A protein surface that mixes charged side chains, small hydrophobic groups and exposed backbone poses a chemical problem: a binder must cover the nonpolar parts without leaving polar groups stripped of water and unpaired. Here that surface belongs to a ribosomal protein eL8/eL30/eS12/Gadd45 domain-containing protein from Bacillota, and the binder is a nanobody. All structures and binding outcomes described here are computed, and none is measured.

Target: MTHCARSLQPIMNSKLNSAIGFAMKAGKLVSGDFSVEKTVRARKAKLALIDSEASDNTKDKYRSMCENAGIALIEVEELGRWIGKPGRMIAAATDEQFTTMIKRASAQE

Starting nanobody: QLQLVESGGGLVQAGGSMRLSCAASRNIDKFSMGWHRQAPGKQRELVAKIYGGKTYYADSVKGRFTISRDNTKNTVYLQMNSLKVEDTAVYYCAALDIILYEFYWGQGTQVTVSS

The two are predicted to dock like this:
Amino acid sequence: MTHCARSLQPIMNSKLNSAIGFAMKAGKLVSGDFSVEKTVRARKAKLALIDSEASDNTKDKYRSMCENAGIALIEVEELGRWIGKPGRMIAAATDEQFTTMIKRASAQE
Amino acid sequence: QLQLVESGGGLVQAGGSMRLSCAASRNIDKFSMGWHRQAPGKQRELVAKIYGGKTYYADSVKGRFTISRDNTKNTVYLQMNSLKVEDTAVYYCAALDIILYEFYWGQGTQVTVSS
Repeated sequence: MTHCARSLQPIMNSKLNSAIGFAMKAGKLVSGDFSVEKTVRARKAKLALIDSEASDNTKDKYRSMCENAGIALIEVEELGRWIGKPGRMIAAATDEQFTTMIKRASAQE
Repeated sequence: QLQLVESGGGLVQAGGSMRLSCAASRNIDKFSMGWHRQAPGKQRELVAKIYGGKTYYADSVKGRFTISRDNTKNTVYLQMNSLKVEDTAVYYCAALDIILYEFYWGQGTQVTVSS
């Protein structure tokens, strides 16, 4: 009994990961520090997503930026994997429907 | 749903004080509560927030504005002292549901600071 069952059960996050992937394929996510910062500051972002392994400095930067823009910032495990861009730590959704889908999937965890 | 209604705005002379109120339609314990403002021709910006006993203030208002909440009345306040013409804006009450990741906004109240 050495590890929690959560490490063996990806299903709790499968809806979230699928929603993120669908939004990326639909062209409704931007990713990367430059693109996301530009999009949030222009008030075009509806939601931001940050990798749970991002540095504290990066998290603080985007928390402040998102709060000022009045949008939520959701921490996501392995974000780069689900958007098909390994190593990316930050993304933003620009579409209301995908934003709602992602928020609902995240809240169910 | 959460409804927010601001009150207390109006005209005030520079150097004066004003208190804004935000009444919530239900219990606000789980929400991060805040005030934003939008000056003519500018983007809406965060002014102050309160959550979990902690407060935040934008640099432009720090030391002059105080946010507080009265949970028994489901009300949030913004005390604004030493007002400047630059503080002229529509002030919006905002609530962030940290579980559902939803922002709720009031209709806004105009604050006009005359020289």

Numbering runs sequentially along each chain and follows no antibody scheme. Initially, the nanobody's framework residues Gln43, Arg44 and Leu46 meet target Arg41, Arg43, Glu67 and Asn68. Lys49, in the second binding loop (CDR2), pairs with target Glu67. In CDR3, Tyr101 lies against target Ala72, Ile74 and Lys103, Glu102 pairs with that lysine, and Phe103 covers target Gly70 and Ile71.

Round 1 changes the nanobody's lysine 49 to histidine and phenylalanine 103 to leucine, and predicted affinity is far lower. The variant cannot be placed reliably, so its contacts are unknown. Histidine, shorter and mostly neutral, probably forfeits the salt bridge to target Glu67, while leucine offers target Gly70 no flat ring.

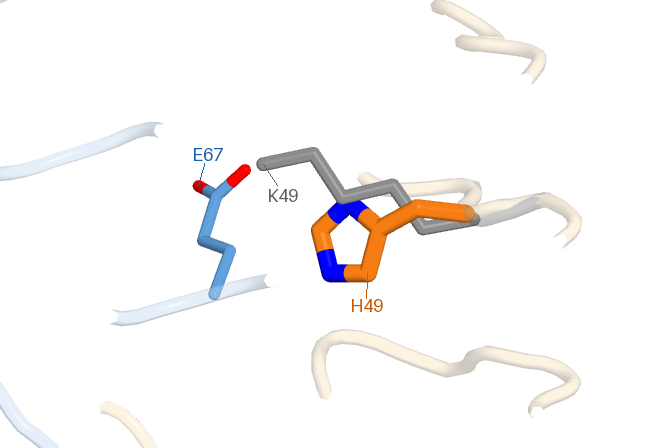
Lysine 49 to histidine is overlaid on the earlier pose near target Glu67, with the old side chain gray, the new one orange and the target blue. Throughout, dashed lines are the polar contacts of just the one model drawn; the description keeps to bonds found in a majority of the models.

Round 2 takes tyrosine 101 to arginine and glutamate 102 to proline. A much weaker binder is expected, with no dependable orientation. Arginine would bring charge to the nonpolar target residues Ala72 and Ile74, and proline both constrains the loop and removes the partner of target Lys103.

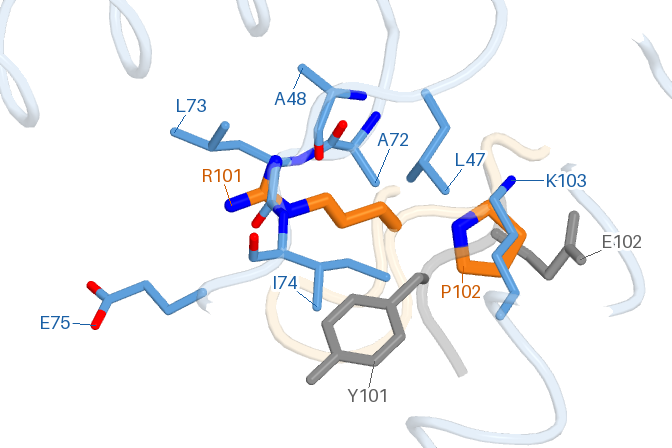
Tyrosine 101 to arginine and glutamate 102 to proline are overlaid on the earlier pose near target Ala72, Ile74 and Lys103.

In round 3, phenylalanine 31 goes to tyrosine and phenylalanine 103 to tyrosine. Predicted affinity is far higher, and this becomes the running best. Tyr103 keeps a ring over target Gly70 and Ile71, while position 31, in CDR1, has no lasting contact before or after. These unchanged contacts do not explain the gain.

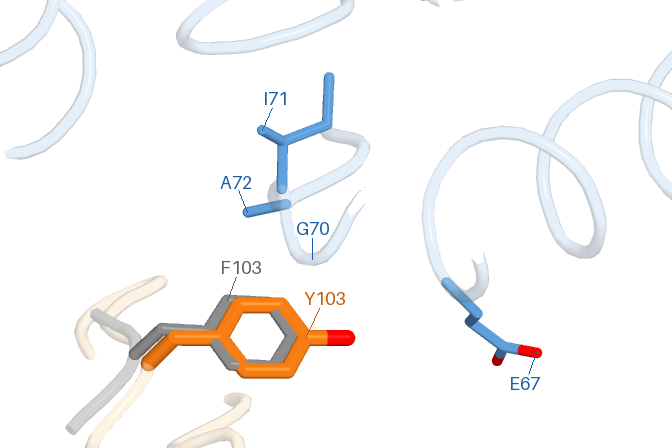
Phenylalanine 103 to tyrosine is shown beside target Gly70 and Ile71.

Round 4 converts tyrosine 101 to glycine and tyrosine 103 to aspartate, giving much lower predicted affinity and an uncertain placement. The first ring lay against target Ala72, Ile74, Lys103 and Ser106, the second against Gly70 and Ile71. Losing both probably removes much of the buried surface.

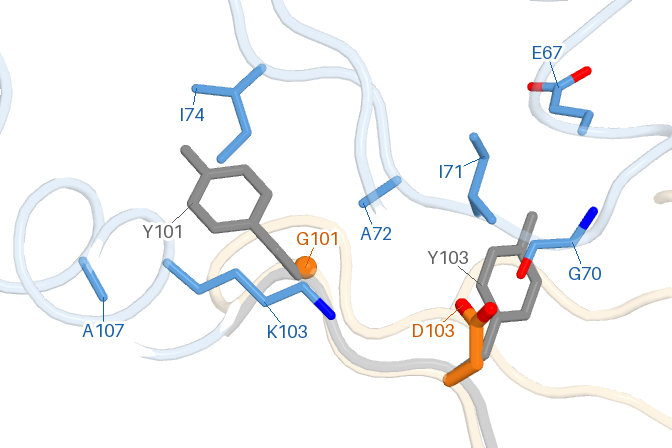
Tyrosine 101 to glycine and tyrosine 103 to aspartate are overlaid on the earlier pose near target Gly70, Ile71, Ala72 and Ile74.

With isoleucine 98 to aspartate and glutamate 102 to aspartate, round 5 is expected to yield a weaker binder. Position 98, in CDR3, makes no steady contact in either form, and Asp102 retains the salt bridge to target Lys103. The shorter acid may pair less comfortably, but the contacts show no clear cause.

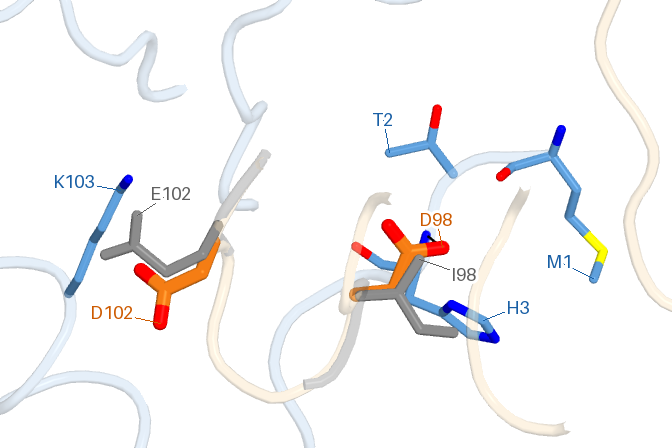
Isoleucine 98 to aspartate and glutamate 102 to aspartate appear with target Met1, Thr2, His3 and Lys103.

Round 6 makes three CDR3 replacements: leucine 96 to valine, leucine 100 to tyrosine and tyrosine 101 to phenylalanine. Predicted affinity is far lower, and no trustworthy complex emerges. Leu96 had no stable contact, and Leu100 only grazed target Lys103 and Ala107. A ring at 100 might crowd that edge, though the three effects cannot be separated.

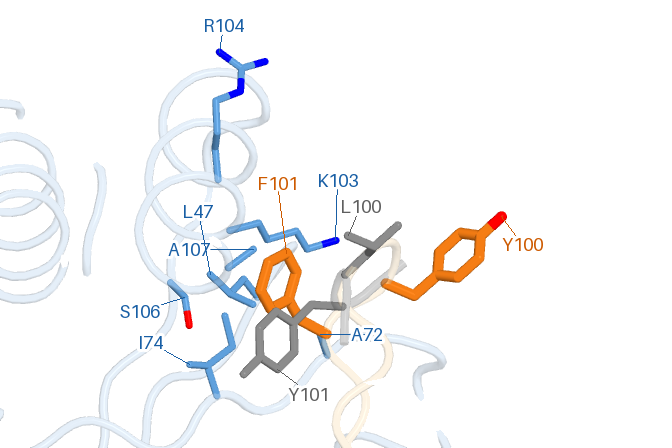
Leucine 100 to tyrosine and tyrosine 101 to phenylalanine appear with target Ile74, Lys103 and Ala107.

Round 7 changes aspartate 29 to isoleucine, isoleucine 98 to arginine and glutamate 102 to aspartate, and the expected result is a weaker binder. Neither position 29, in CDR1, nor position 98 engages the target consistently, and the bridge to target Lys103 survives. The contacts again leave the loss unexplained.

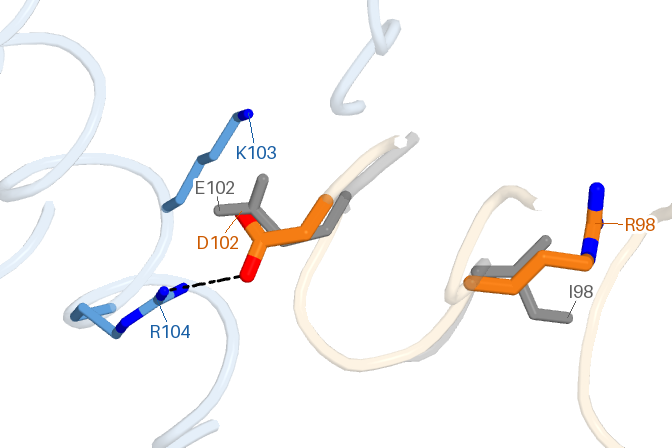
Isoleucine 98 to arginine and glutamate 102 to aspartate are shown with target Lys103 and Arg104.

Round 8 applies only isoleucine 98 to arginine and glutamate 102 to aspartate. Predicted affinity is far lower than for the running best, and the complex is too uncertain to confirm the bridge to target Lys103. Comparison with round 7 suggests that Ile29 softens this pair's cost indirectly.

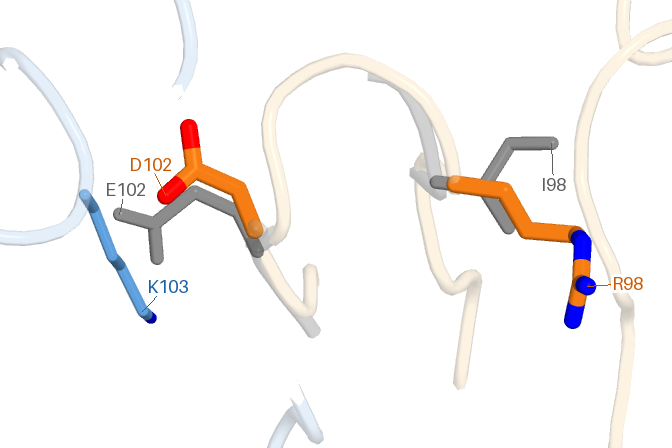
Isoleucine 98 to arginine and glutamate 102 to aspartate are shown with target Lys103.

Round 9 takes isoleucine 99 to serine, leucine 100 to serine and tyrosine 101 to phenylalanine. The variant is expected to be a stronger binder, and all three replacements carry forward. Phe101 keeps tyrosine's contacts, including the backbone hydrogen bond to target Lys103, so the hydroxyl appears dispensable. The serines, like their predecessors, merely brush the target around Ala107, where polar groups may suit a partly exposed edge.

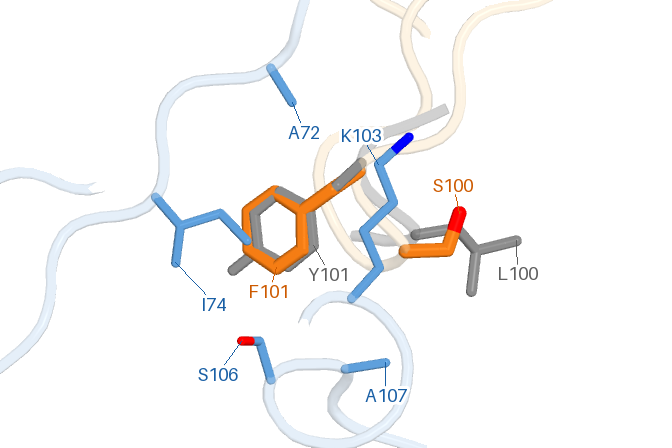
Leucine 100 to serine and tyrosine 101 to phenylalanine appear with target Ala72, Ile74, Lys103 and Ala107.

In round 10, phenylalanine 101 goes to glutamate and tyrosine 103 to glycine, and predicted affinity is much lower. The binding geometry is unresolved. A carboxylate would be costly to bury against target Ala72 and Ile74, and glycine has no side chain to cover target Gly70 and Ile71.

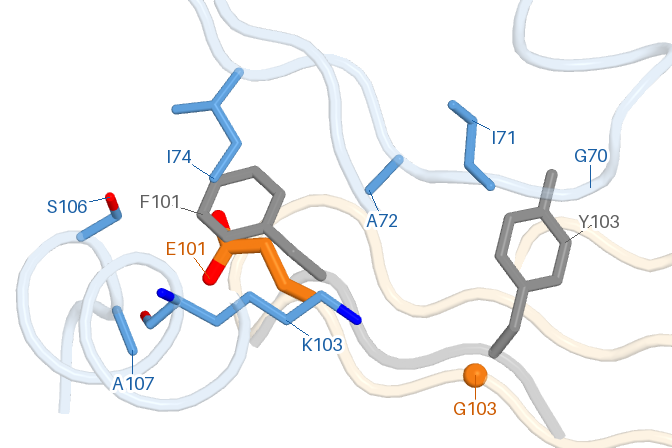
Phenylalanine 101 to glutamate and tyrosine 103 to glycine are overlaid on the earlier pose near target Gly70, Ile71, Ala72 and Ile74.

Round 11 combines serine 100 to phenylalanine with tyrosine 103 to aspartate. A far weaker binder is expected, without a reliable placement. Aspartate would put charge where a ring covered target Gly70 and Ile71, and phenylalanine may be too bulky beside target Lys103 and Ala107.

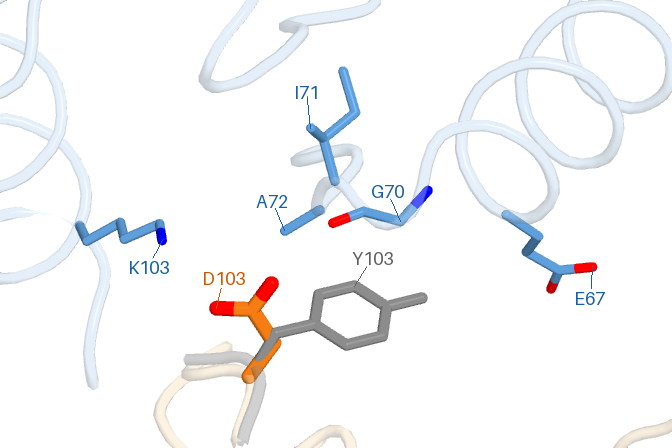
Tyrosine 103 to aspartate is overlaid on the earlier pose near target Gly70 and Ile71.

Round 12 changes lysine 49 to histidine and serine 99 to leucine. Predicted affinity is far lower, and the new contacts cannot be assigned. Since Ser99 only skimmed target Ala107, losing lysine's pairing with target Glu67 seems the likelier cause.

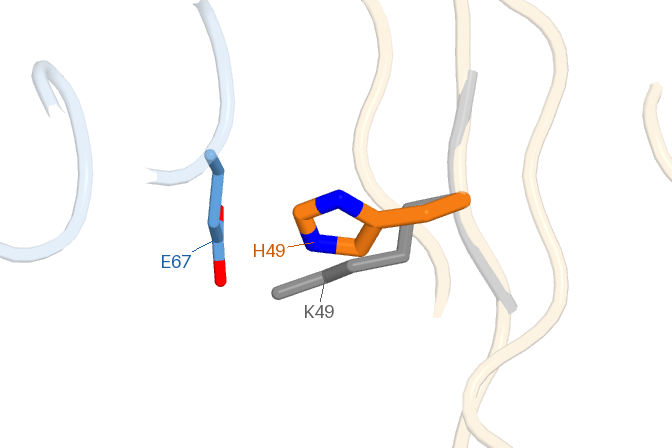
Lysine 49 to histidine is overlaid on the earlier pose beside target Glu67.

Round 13 converts serine 100 to glutamine, phenylalanine 101 to aspartate and glutamate 102 to aspartate, and is expected to give a much weaker binder. Its position on the target is unsettled. Exchanging the ring against target Ala72 and Ile74 for a small acid plausibly costs most, although both neighboring replacements could also disturb contact with target Lys103.

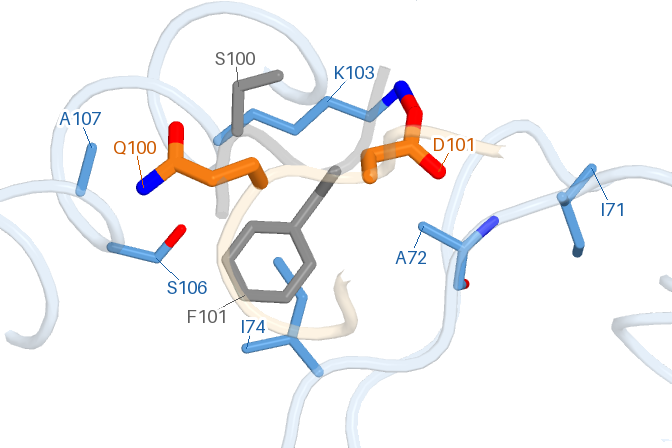
Serine 100 to glutamine and phenylalanine 101 to aspartate appear with target Ala72, Ile74, Lys103 and Ala107.

With lysine 49 to aspartate and serine 99 to isoleucine in round 14, predicted affinity is far lower and no convincing complex forms. Earlier designs accommodated Ile99 near target Ala107, so suspicion falls on the charge reversal, which would set an acid opposite target Glu67.

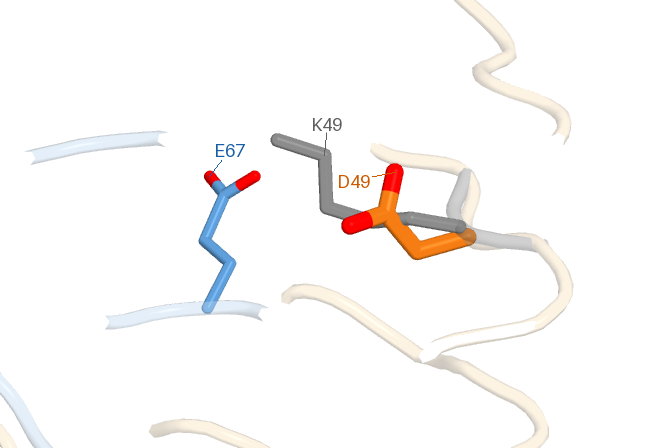
Lysine 49 to aspartate is overlaid on the earlier pose beside target Glu67.

Round 15 pairs lysine 49 to histidine with phenylalanine 101 to leucine. The variant is expected to be a far weaker binder, and its placement is doubtful. Leucine may fill the space by target Ala72 and Ile74 less fully, but every His49 variant has fared badly, so leucine cannot be judged separately.

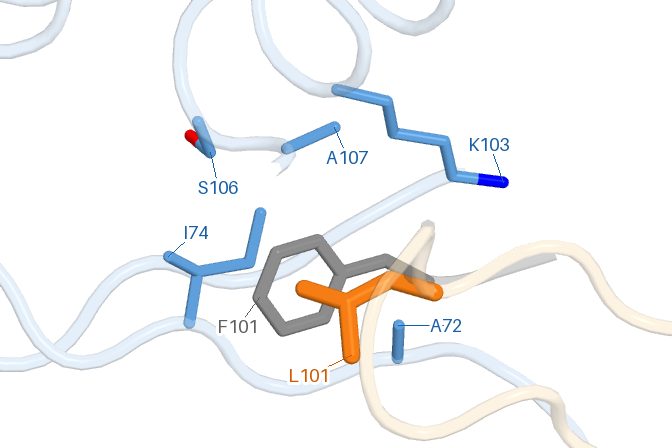
Phenylalanine 101 to leucine is overlaid on the earlier pose near target Ala72, Ile74 and Lys103.

Round 16 changes tyrosine 31 to phenylalanine and serine 99 to arginine. Predicted affinity is higher, making this the running best. Position 31 still has no steady contact, but position 99 trades a glancing touch on target Ala107 for a hydrogen bond with target Gln108. That bond joins the two backbones, so it does not directly use arginine's charge. The nanobody also shifts, and Phe101 now reaches target Ile11; either new contact could contribute.

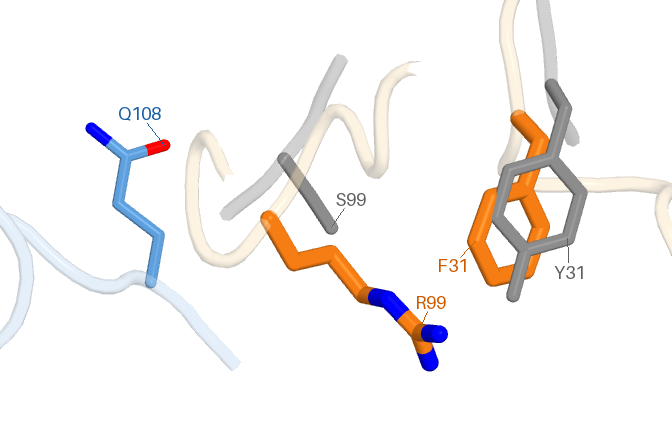
Serine 99 to arginine and tyrosine 31 to phenylalanine are shown with target Gln108.

Round 17 takes isoleucine 98 to arginine, arginine 99 to tyrosine and phenylalanine 101 to tyrosine, and predicted affinity is much lower. In the running best, Ile98 now rests on target Ala5. The variant shifts and loses that contact, the backbone bond to target Gln108 and the ring's contact with target Ile11. Together these losses probably account for the decline.

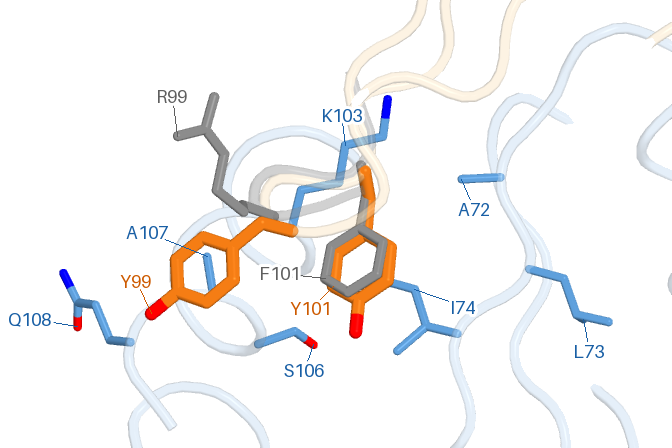
Arginine 99 to tyrosine and phenylalanine 101 to tyrosine appear with target Ile74, Lys103, Ala107 and Gln108.

Round 18 changes serine 32 to isoleucine and isoleucine 98 to valine, and a weaker binder is expected. Position 32, in CDR1, makes no lasting contact either way. Valine, one carbon smaller, no longer holds against target Ala5, and nanobody Leu46 loses its contact with target Glu67, suggesting a looser fit.

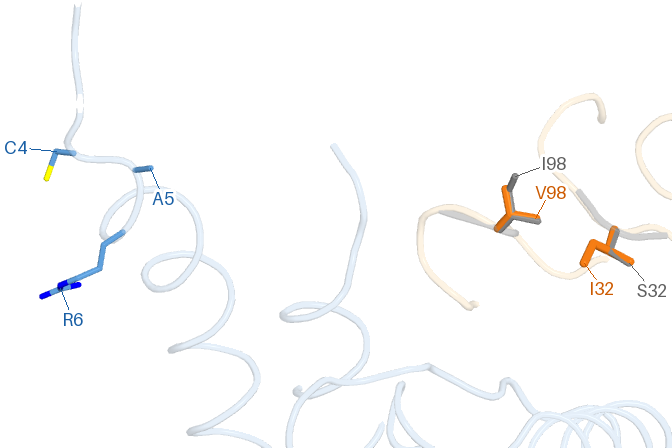
Serine 32 to isoleucine and isoleucine 98 to valine appear with target Cys4, Ala5 and Arg6.

The best design overall comes from round 16, with far higher predicted affinity than the start. It carries isoleucine 99 to arginine, leucine 100 to serine, tyrosine 101 to phenylalanine and phenylalanine 103 to tyrosine, and its interface is modelled with confidence.

Final nanobody: QLQLVESGGGLVQAGGSMRLSCAASRNIDKFSMGWHRQAPGKQRELVAKIYGGKTYYADSVKGRFTISRDNTKNTVYLQMNSLKVEDTAVYYCAALDIRSFEYYWGQGTQVTVSS

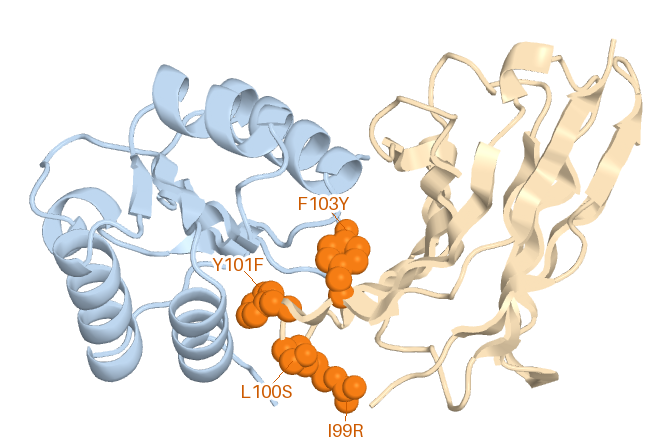
The final complex shows the target in pale blue and the nanobody in pale orange, with side chains that differ from the start as orange spheres.

For this target, the predictions favor two aromatic rings in CDR3: Phe101 against target Ile11, Ala72, Ile74, Lys103 and Ser106, and Tyr103 over target Gly70 and Ile71. Between them, they favor Glu102 as the partner of target Lys103. Lys49 suits the position beside target Glu67, although the final model shows packing there without the earlier salt bridge. Nonpolar Leu96 and Ile98 cover target Cys4 and Ala5, the backbone of Arg99 bonds to target Gln108, and a small serine serves at 100. The nanobody's framework residues Gln43, Arg44, Leu46 and Trp105 complete the interface.

Because replacements always came in groups, the cautions are inferences. The predictions argue against charged residues or glycine in place of either ring, histidine or aspartate at 49, aspartate or proline at 102, a ring at 100, and a charged or smaller side chain at 98.